Biochemist: The target is a bacterial ribosomal protein S18 acetylase RimI-like enzyme: MHDHVTTGFALRPARLDDIDGIFHVRTSVRENALSLDALAALGITPASIAQMVQDAPCAWVACDGPTVVGFSMVDLDEGALFAAFVLPSHEGRGIGKALVAPAEHALFARHPVAWLETARGSRAEGFYRRLGWGQASDIGGGDIRLEKQRP

The starting nanobody, numbered sequentially, is: EVQLVESGGGLVEAGGSLRLSCVASGLTSSLKFMAWFRQVPGQEREFVSHITVENGASYYADSVKGRFTISRDNAKNAMYLQMNELKPDDTAVYYCAATRKYILRIRRESRYNFWGQGTQVTVSS

The two are predicted to dock like this:
Amino acid sequence: MHDHVTTGFALRPARLDDIDGIFHVRTSVRENALSLDALAALGITPASIAQMVQDAPCAWVACDGPTVVGFSMVDLDEGALFAAFVLPSHEGRGIGKALVAPAEHALFARHPVAWLETARGSRAEGFYRRLGWGQASDIGGGDIRLEKQRP
Amino acid sequence: EVQLVESGGGLVEAGGSLRLSCVASGLTSSLKFMAWFRQVPGQEREFVSHITVENGASYYADSVKGRFTISRDNAKNAMYLQMNELKPDDTAVYYCAATRKYILRIRRESRYNFWGQGTQVTVSS
């Protein structure tokens, strides 16, 4: 049997039936991993994310067949890229870049400057800098803020 | 609309304890998150602690973790901050904050729509 497994993946806006997959990705990464309990302490739960996805076009998923293998999410009101995560098994395939593109488009539709927070010196910082994010400022706790201007 | 009123501040010796209260009134049934912030004059407001109204899940700034406990009494529409092992660096005006929206960055003051007037906490050495 041949599954048509390519180097490609499907990218689309998140739907309510993606919520479990999003949390699976979020809790399965190697860097900056958080447990479900840690996410809940921050106010991030299936219910809260479901409501945000219903209320606005604020999240995207990358799928390998039926499986969510990555997601991105924005805070449209704040102008912030909140999350971009890819399962370790699917890293290095351009999925992260593909997930950030629609997120940036959504942010720049409303804001001349978008921002994000990430750990100083992390692989994520390097990734965002290669995508044109810069103007770093220290926000304490080992974290930095990066910005990007509307093109 | 929602009004928030803090109480319980005062002067306390280092090592001592205080319990702050924040009573919410008005259209409170839709509140999602409540939080405590503090401010030293001339400085920006600093996040202290956060509680999810629905389930009581709590988060703390590193500077207060282990010493402060946030809690909520849903029947009274009240939020509390139990502050133990107080230090002079805890001296500040403490503010209660709340929002009706789920928010992704609970530590950012700009994400909270309703604010109290503040209550002074002074910790003497």

Structural biologist: Nothing here is measured; all structures and effects on binding are computed predictions.

Biochemist: The first round edits the nanobody with p.Ser58Asn + p.Tyr102Trp + p.Arg111Tyr. Better, worse or a tie?

Structural biologist: Predicted far worse than the start, with no reliable placement on the target. In the starting binder, CDR3's Tyr102 rests against target Ser48 and Gln51, while Arg111 forms salt bridges with target Asp75 and Glu78. Tyrosine cannot keep those bridges, though any of the edits could be responsible.

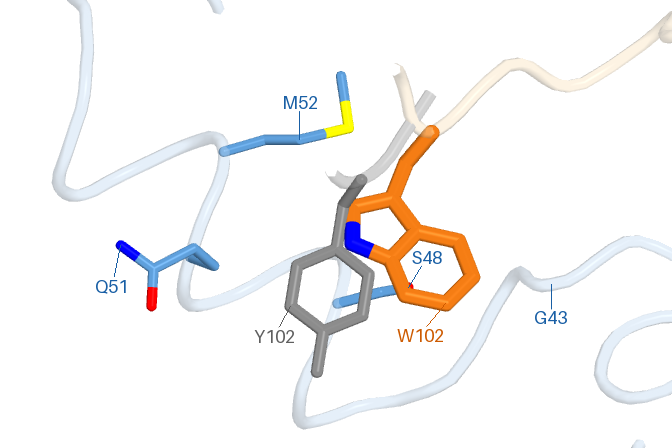
Binder p.Tyr102Trp, old side chain gray and new orange, with target Ser48, Gln51 and Met52 in blue. These views use one predicted model apiece and draw its polar contacts as dashes; some don't hold up in repeat predictions, and the text doesn't count them.

Biochemist: How does p.Tyr102His + p.Leu104Phe + p.Arg111Lys stack up against the start?

Structural biologist: It is predicted far behind, without a dependable pose. Binder Leu104, in CDR3, nestles among target Met52, Met73, Asp75 and Phe82. This mostly hydrophobic pocket may suit leucine better than a rigid ring.

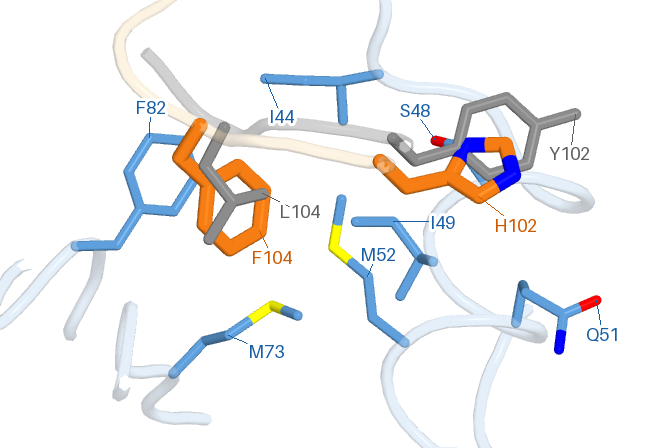
Edits p.Leu104Phe + p.Tyr102His, laid onto the earlier pose, near target Gln51, Met52 and Phe82.

Biochemist: Is p.Thr52Ser + p.Leu104Tyr + p.Ile106Trp a stronger or weaker binder?

Structural biologist: Much weaker by prediction, and its position is uncertain. Binder Ile106 normally leans on target Leu42. Enlarging both Ile106 and Leu104 plausibly crowds the interface.

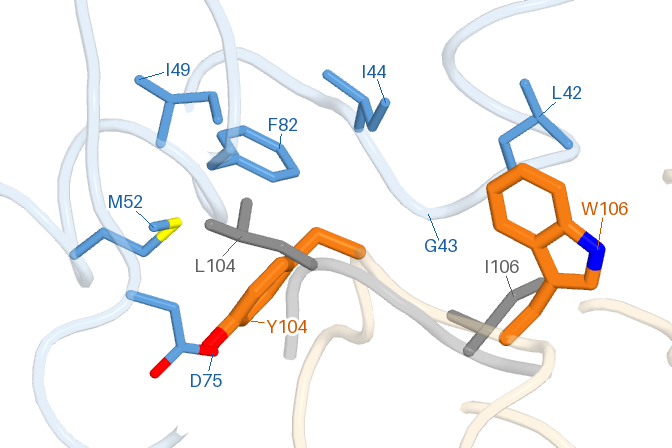
Edits p.Leu104Tyr + p.Ile106Trp beside target Leu42, Met52 and Phe82.

Biochemist: How would you tag p.Phe33Ile + p.Tyr59Ile + p.Tyr102Trp?

Structural biologist: Far worse, as modelled. The binder gives up rings in CDR1 and CDR2: Phe33 against target Gly43, and Tyr59 against target Ala41 and Leu42. Isoleucine may be a poor stand-in for that tyrosine, but there is no trustworthy complex to inspect.

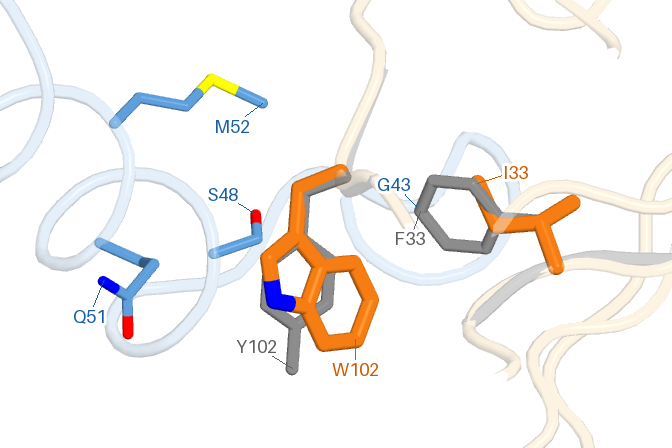
Edits p.Tyr102Trp + p.Phe33Ile, laid onto the earlier pose, near target Gly43, Ser48 and Gln51.

Biochemist: Where does p.Ser58Gly + p.Tyr59Phe + p.Arg111Lys stand?

Structural biologist: Behind the start on predicted binding. Binder Phe59 keeps target Leu42 but loses Ala41. Binder Lys111 still pairs with target Asp75 but merely rests against Glu78, perhaps because lysine's amine spans neighbouring carboxylates less readily than arginine's broad tip.

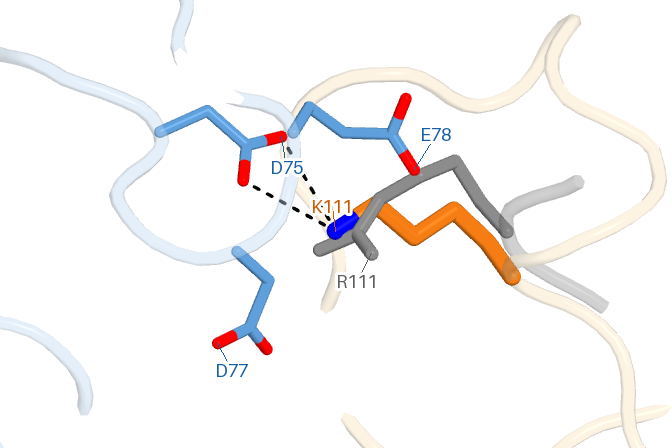
Edit p.Arg111Lys with target Asp75, Asp77 and Glu78.

Biochemist: Does p.Tyr59His + p.Ile103Leu strengthen or weaken binding?

Structural biologist: It greatly weakens predicted binding and leaves the placement in doubt. Binder Ile103 only grazes target Met52, though its branching could help shape CDR3. The smaller, more polar histidine at binder position 59 may also cover target Leu42 less well.

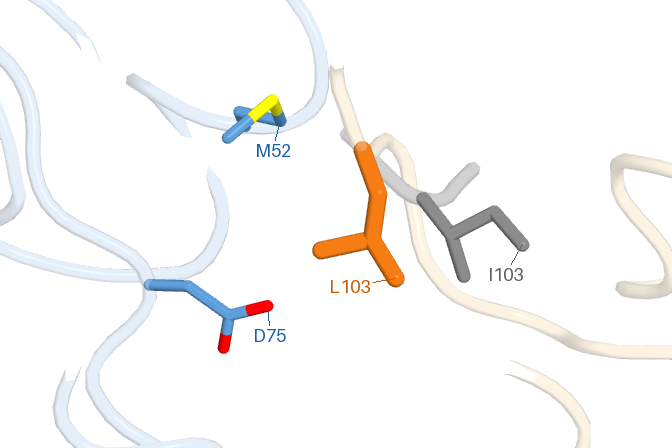
Edit p.Ile103Leu near target Met52 and Asp75.

Biochemist: Is p.Thr52Val + p.Arg105Phe + p.Arg111Gln better, worse or a tie?

Structural biologist: Better in prediction, so it becomes the best design so far. Binder Arg105, in CDR3, hydrogen-bonds to the target's Leu81 backbone and pairs with Glu117. Phenylalanine surrenders both links, keeps target Phe82 and Trp115, and adds Asp75 and Ala80, suggesting that this aromatic patch suits a hydrophobic side chain. Binder Gln111 trades salt bridges for a hydrogen bond to target Glu78, while CDR2's Val52 remains peripheral.

Elsewhere, binder Tyr59, Leu104 and Arg108 lose target Ala41, Asp75 and Glu117, respectively. The combination gains despite losing charge pairs, although no single edit can claim the credit.

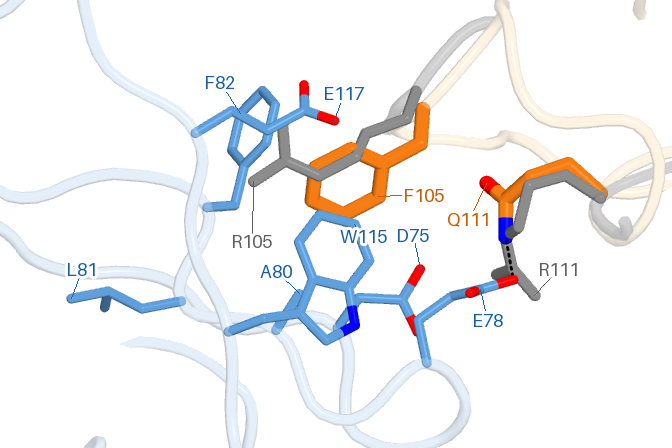
Edits p.Arg105Phe + p.Arg111Gln with target Asp75, Glu78, Phe82, Trp115 and Glu117.

Biochemist: With those edits carried forward, how does p.Asn55Thr + p.Ser58Tyr compare?

Structural biologist: It is predicted ahead, and both CDR2 edits stay. Binder position 55 has no lasting target contact either way, and Tyr58 just brushes target Ala41, as serine does. However, binder His50 gains a hydrogen bond to the target's Ala41 backbone, and binder Leu104 regains target Asp75. The benefit may be indirect, through how the loops settle.

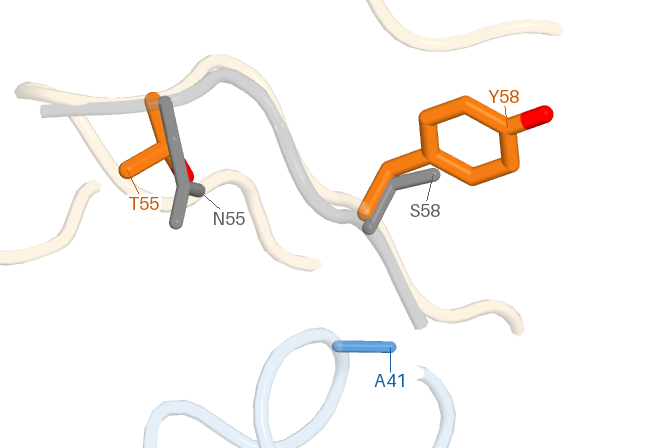
Edits p.Ser58Tyr + p.Asn55Thr with target Ala41.

Biochemist: Is p.Phe33Tyr + p.Phe105Leu + p.Arg108Leu stronger or weaker than that?

Structural biologist: Neither; predicted binding is about on par, and the edits are not kept. Binder Tyr33 adds a hydrogen bond to the target's Gly43 backbone. Binder Leu105 holds target Asp75, Phe82 and Trp115, exchanging Ala80 for Glu78. Binder Leu108 keeps target Trp115 and loses the Glu78 salt bridge, but also removes a positive charge close to target Arg145. Gains and losses may cancel.

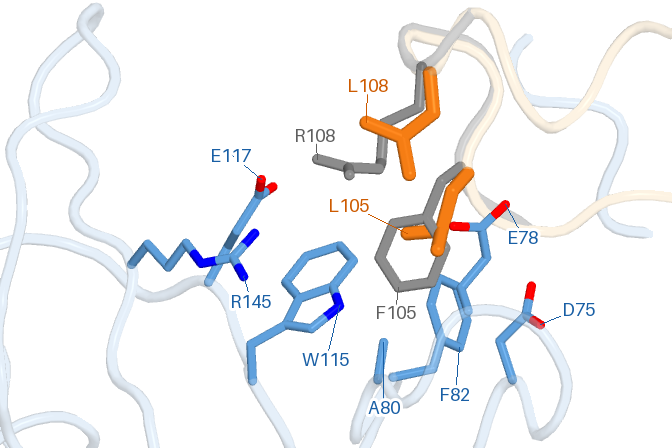
Edits p.Phe105Leu + p.Arg108Leu with target Glu78, Phe82, Trp115 and Arg145.

Biochemist: What is the verdict on p.Tyr59Trp + p.Tyr102Phe?

Structural biologist: Computed to be worse than the best design so far. Binder Trp59 reaches target Ala41 as well as Leu42. Binder Phe102 keeps target Ser48 and Gln51 but loses the Met52 contact that tyrosine makes in this design. The hydroxyl may matter beside those polar residues, or tryptophan may fit awkwardly despite its reach.

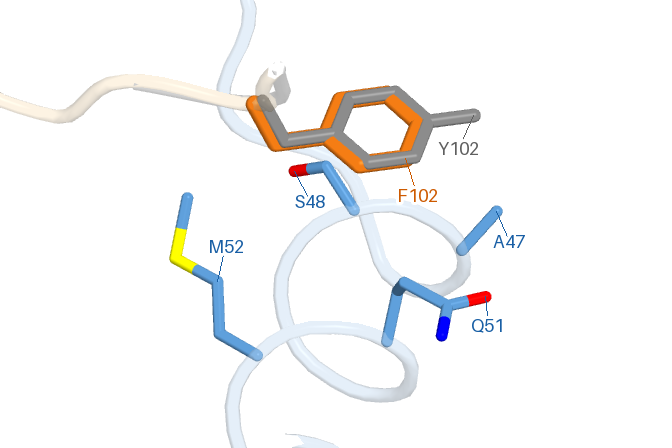
Edit p.Tyr102Phe beside target Ala47, Ser48, Gln51 and Met52.

Biochemist: How does p.Tyr58Thr + p.Phe105Leu + p.Gln111Arg stack up?

Structural biologist: It falls behind in prediction. Binder Gln111 by now hydrogen-bonds to both target Asp75 and Glu78; arginine instead forms salt bridges with Asp75 and Asp77. Binder Leu105 again exchanges target Ala80 for Glu78, and binder Leu104 slips off target Asp75. Adding charge pairs does not guarantee a gain.

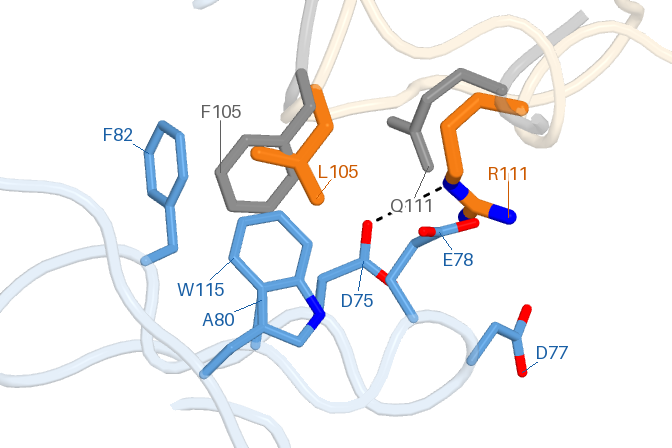
Edits p.Phe105Leu + p.Gln111Arg with target Asp75, Asp77, Glu78 and Ala80.

Biochemist: Does p.Phe33Gly + p.Val53Trp + p.Arg107Lys make a stronger or weaker binder?

Structural biologist: Stronger, as modelled, so all three edits are carried forward. Binder Gly33 gives up the ring's contact with target Gly43, and binder His50 loses its bond to target Ala41. Binder positions 53, in CDR2, and 107, in CDR3, make no consistent target contact before or after. The contacts do not explain this gain.

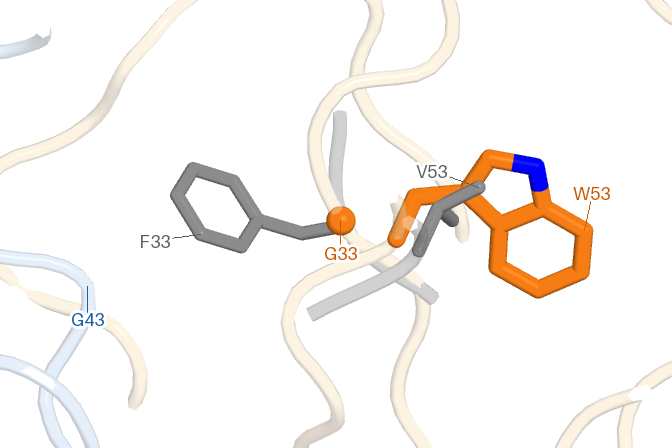
Edits p.Phe33Gly + p.Val53Trp with target Gly43.

Biochemist: Better, worse or a tie for p.Tyr102Arg + p.Ile103Val + p.Arg108Phe?

Structural biologist: Far worse by prediction, with no convincing complex. In the best design so far, binder Arg108 pairs with both target Glu78 and Glu117, which phenylalanine cannot do. Replacing binder Tyr102 also removes the ring lying along the target helix at Ser48 and Gln51. Either loss could unsettle CDR3.

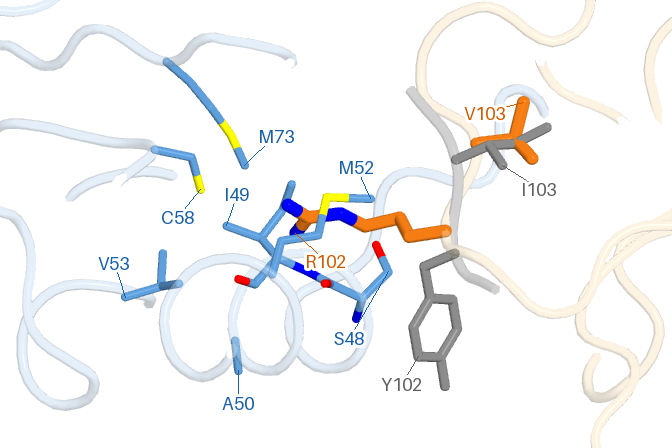
Edits p.Tyr102Arg + p.Ile103Val, laid onto the earlier pose, near target Ser48, Ile49, Met52 and Met73.

Biochemist: Where does p.Tyr58Val + p.Tyr59Phe + p.Ile103Trp land?

Structural biologist: Far behind on predicted binding, with an unreliable pose. Binder Ile103 skims target Gly43, Ile44 and Met52, but light contact need not mean room for tryptophan. Binder Tyr59, against target Leu42, also loses its hydroxyl, so the cause stays open.

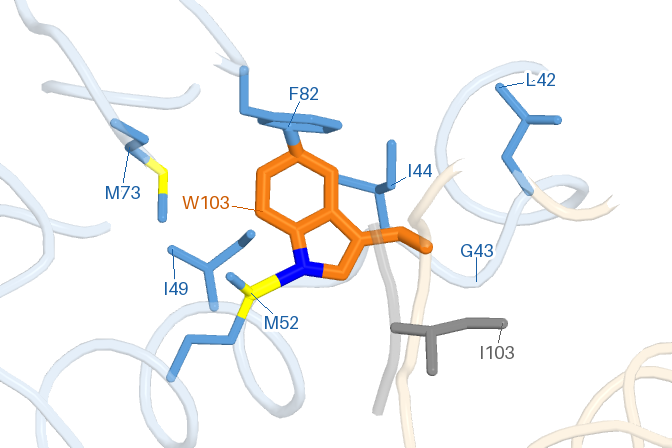
Edit p.Ile103Trp among target Gly43, Ile44, Met52 and Phe82.

Biochemist: Is p.Tyr58Thr + p.Arg108Ser + p.Gln111Arg stronger or weaker?

Structural biologist: It is expected to be much weaker, and cannot be placed with confidence. Serine at binder position 108 is uncharged and probably too short to replace arginine against target Glu78, Glu117 and Trp115. Restoring arginine at binder position 111 apparently does not compensate.

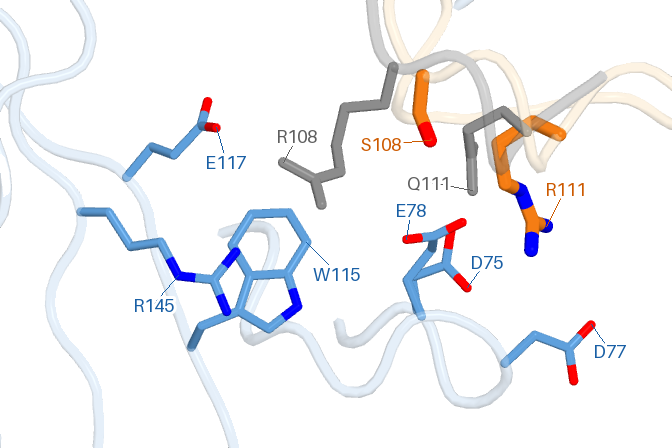
Edits p.Gln111Arg + p.Arg108Ser with target Asp75, Glu78, Trp115 and Glu117.

Biochemist: How would you label p.Tyr58Ile + p.Leu104Tyr + p.Ile106Phe?

Structural biologist: Far worse in prediction, with no settled pose. Rings again replace binder Leu104, against target Met52, Met73 and Phe82, and binder Ile106, against target Leu42. Crowding remains a plausible reason, though neither position is changed alone.

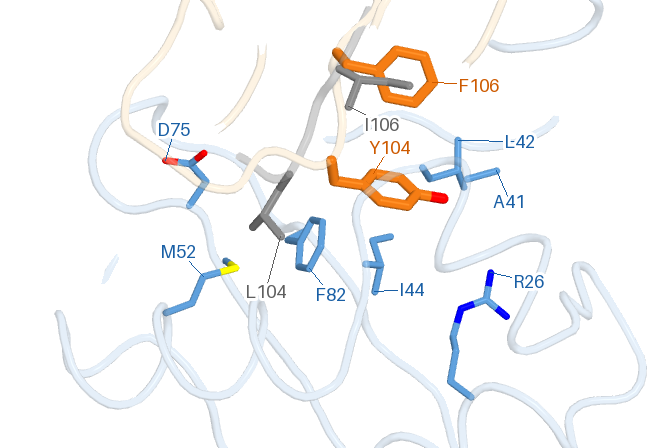
Edits p.Leu104Tyr + p.Ile106Phe near target Leu42, Met52, Asp75 and Phe82.

Biochemist: How does p.Phe105Arg + p.Arg108Gly + p.Gln111Arg compare with the best design so far?

Structural biologist: It is predicted far behind, its placement uncertain. The binder loses the Phe105 ring against target Phe82 and Trp115, along with the whole Arg108 side chain and its salt bridges. Glycine may also loosen CDR3. Since the starting binder is placed reliably with arginine at 105 and 111, position 108 is a reasonable suspect.

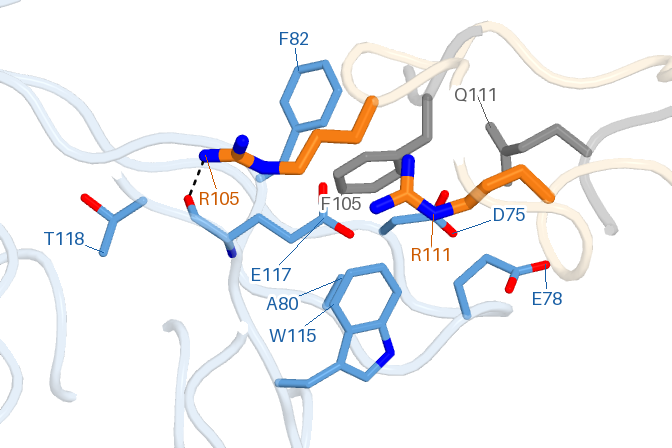
Edits p.Phe105Arg + p.Gln111Arg with target Asp75, Glu78, Phe82, Trp115 and Glu117.

Biochemist: Which design comes out best overall?

Structural biologist: The one carrying p.Phe33Gly + p.Thr52Val + p.Val53Trp + p.Asn55Thr + p.Ser58Tyr + p.Arg105Phe + p.Arg107Lys + p.Arg111Gln. It is predicted to bind far better than the start, with a confidently modelled interface.

Its sequence is: EVQLVESGGGLVEAGGSLRLSCVASGLTSSLKGMAWFRQVPGQEREFVSHIVWETGAYYYADSVKGRFTISRDNAKNAMYLQMNELKPDDTAVYYCAATRKYILFIKRESQYNFWGQGTQVTVSS

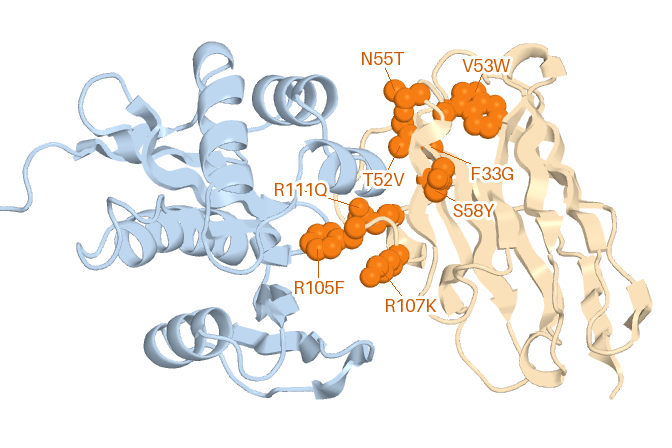
The final complex, target pale blue and binder pale orange, with side chains that differ from the start as orange spheres.

Biochemist: What does this target want from a binder?

Structural biologist: The predictions favor a CDR3 with a hydrophobic centre and polar edges. Binder Leu104 sits against target Met52, Met73 and Phe82, and binder Phe105 covers target Ala80, Phe82 and Trp115. Binder Ile106 and CDR2's Tyr59 share target Leu42, while binder Tyr102 lies along target Ser48 and Gln51. On the acidic side, binder Ser110 and Gln111 hydrogen-bond to target Glu78, with Gln111 also reaching Asp75, and binder Arg108 pairs with target Glu78 and Glu117.

They disfavor combinations that put rings at binder positions 104 or 106, replace Tyr59, Tyr102 or Ile103, or put serine, glycine or phenylalanine at 108, although leucine there is tolerated in one combination. Because every round changes several residues, these preferences remain inferences.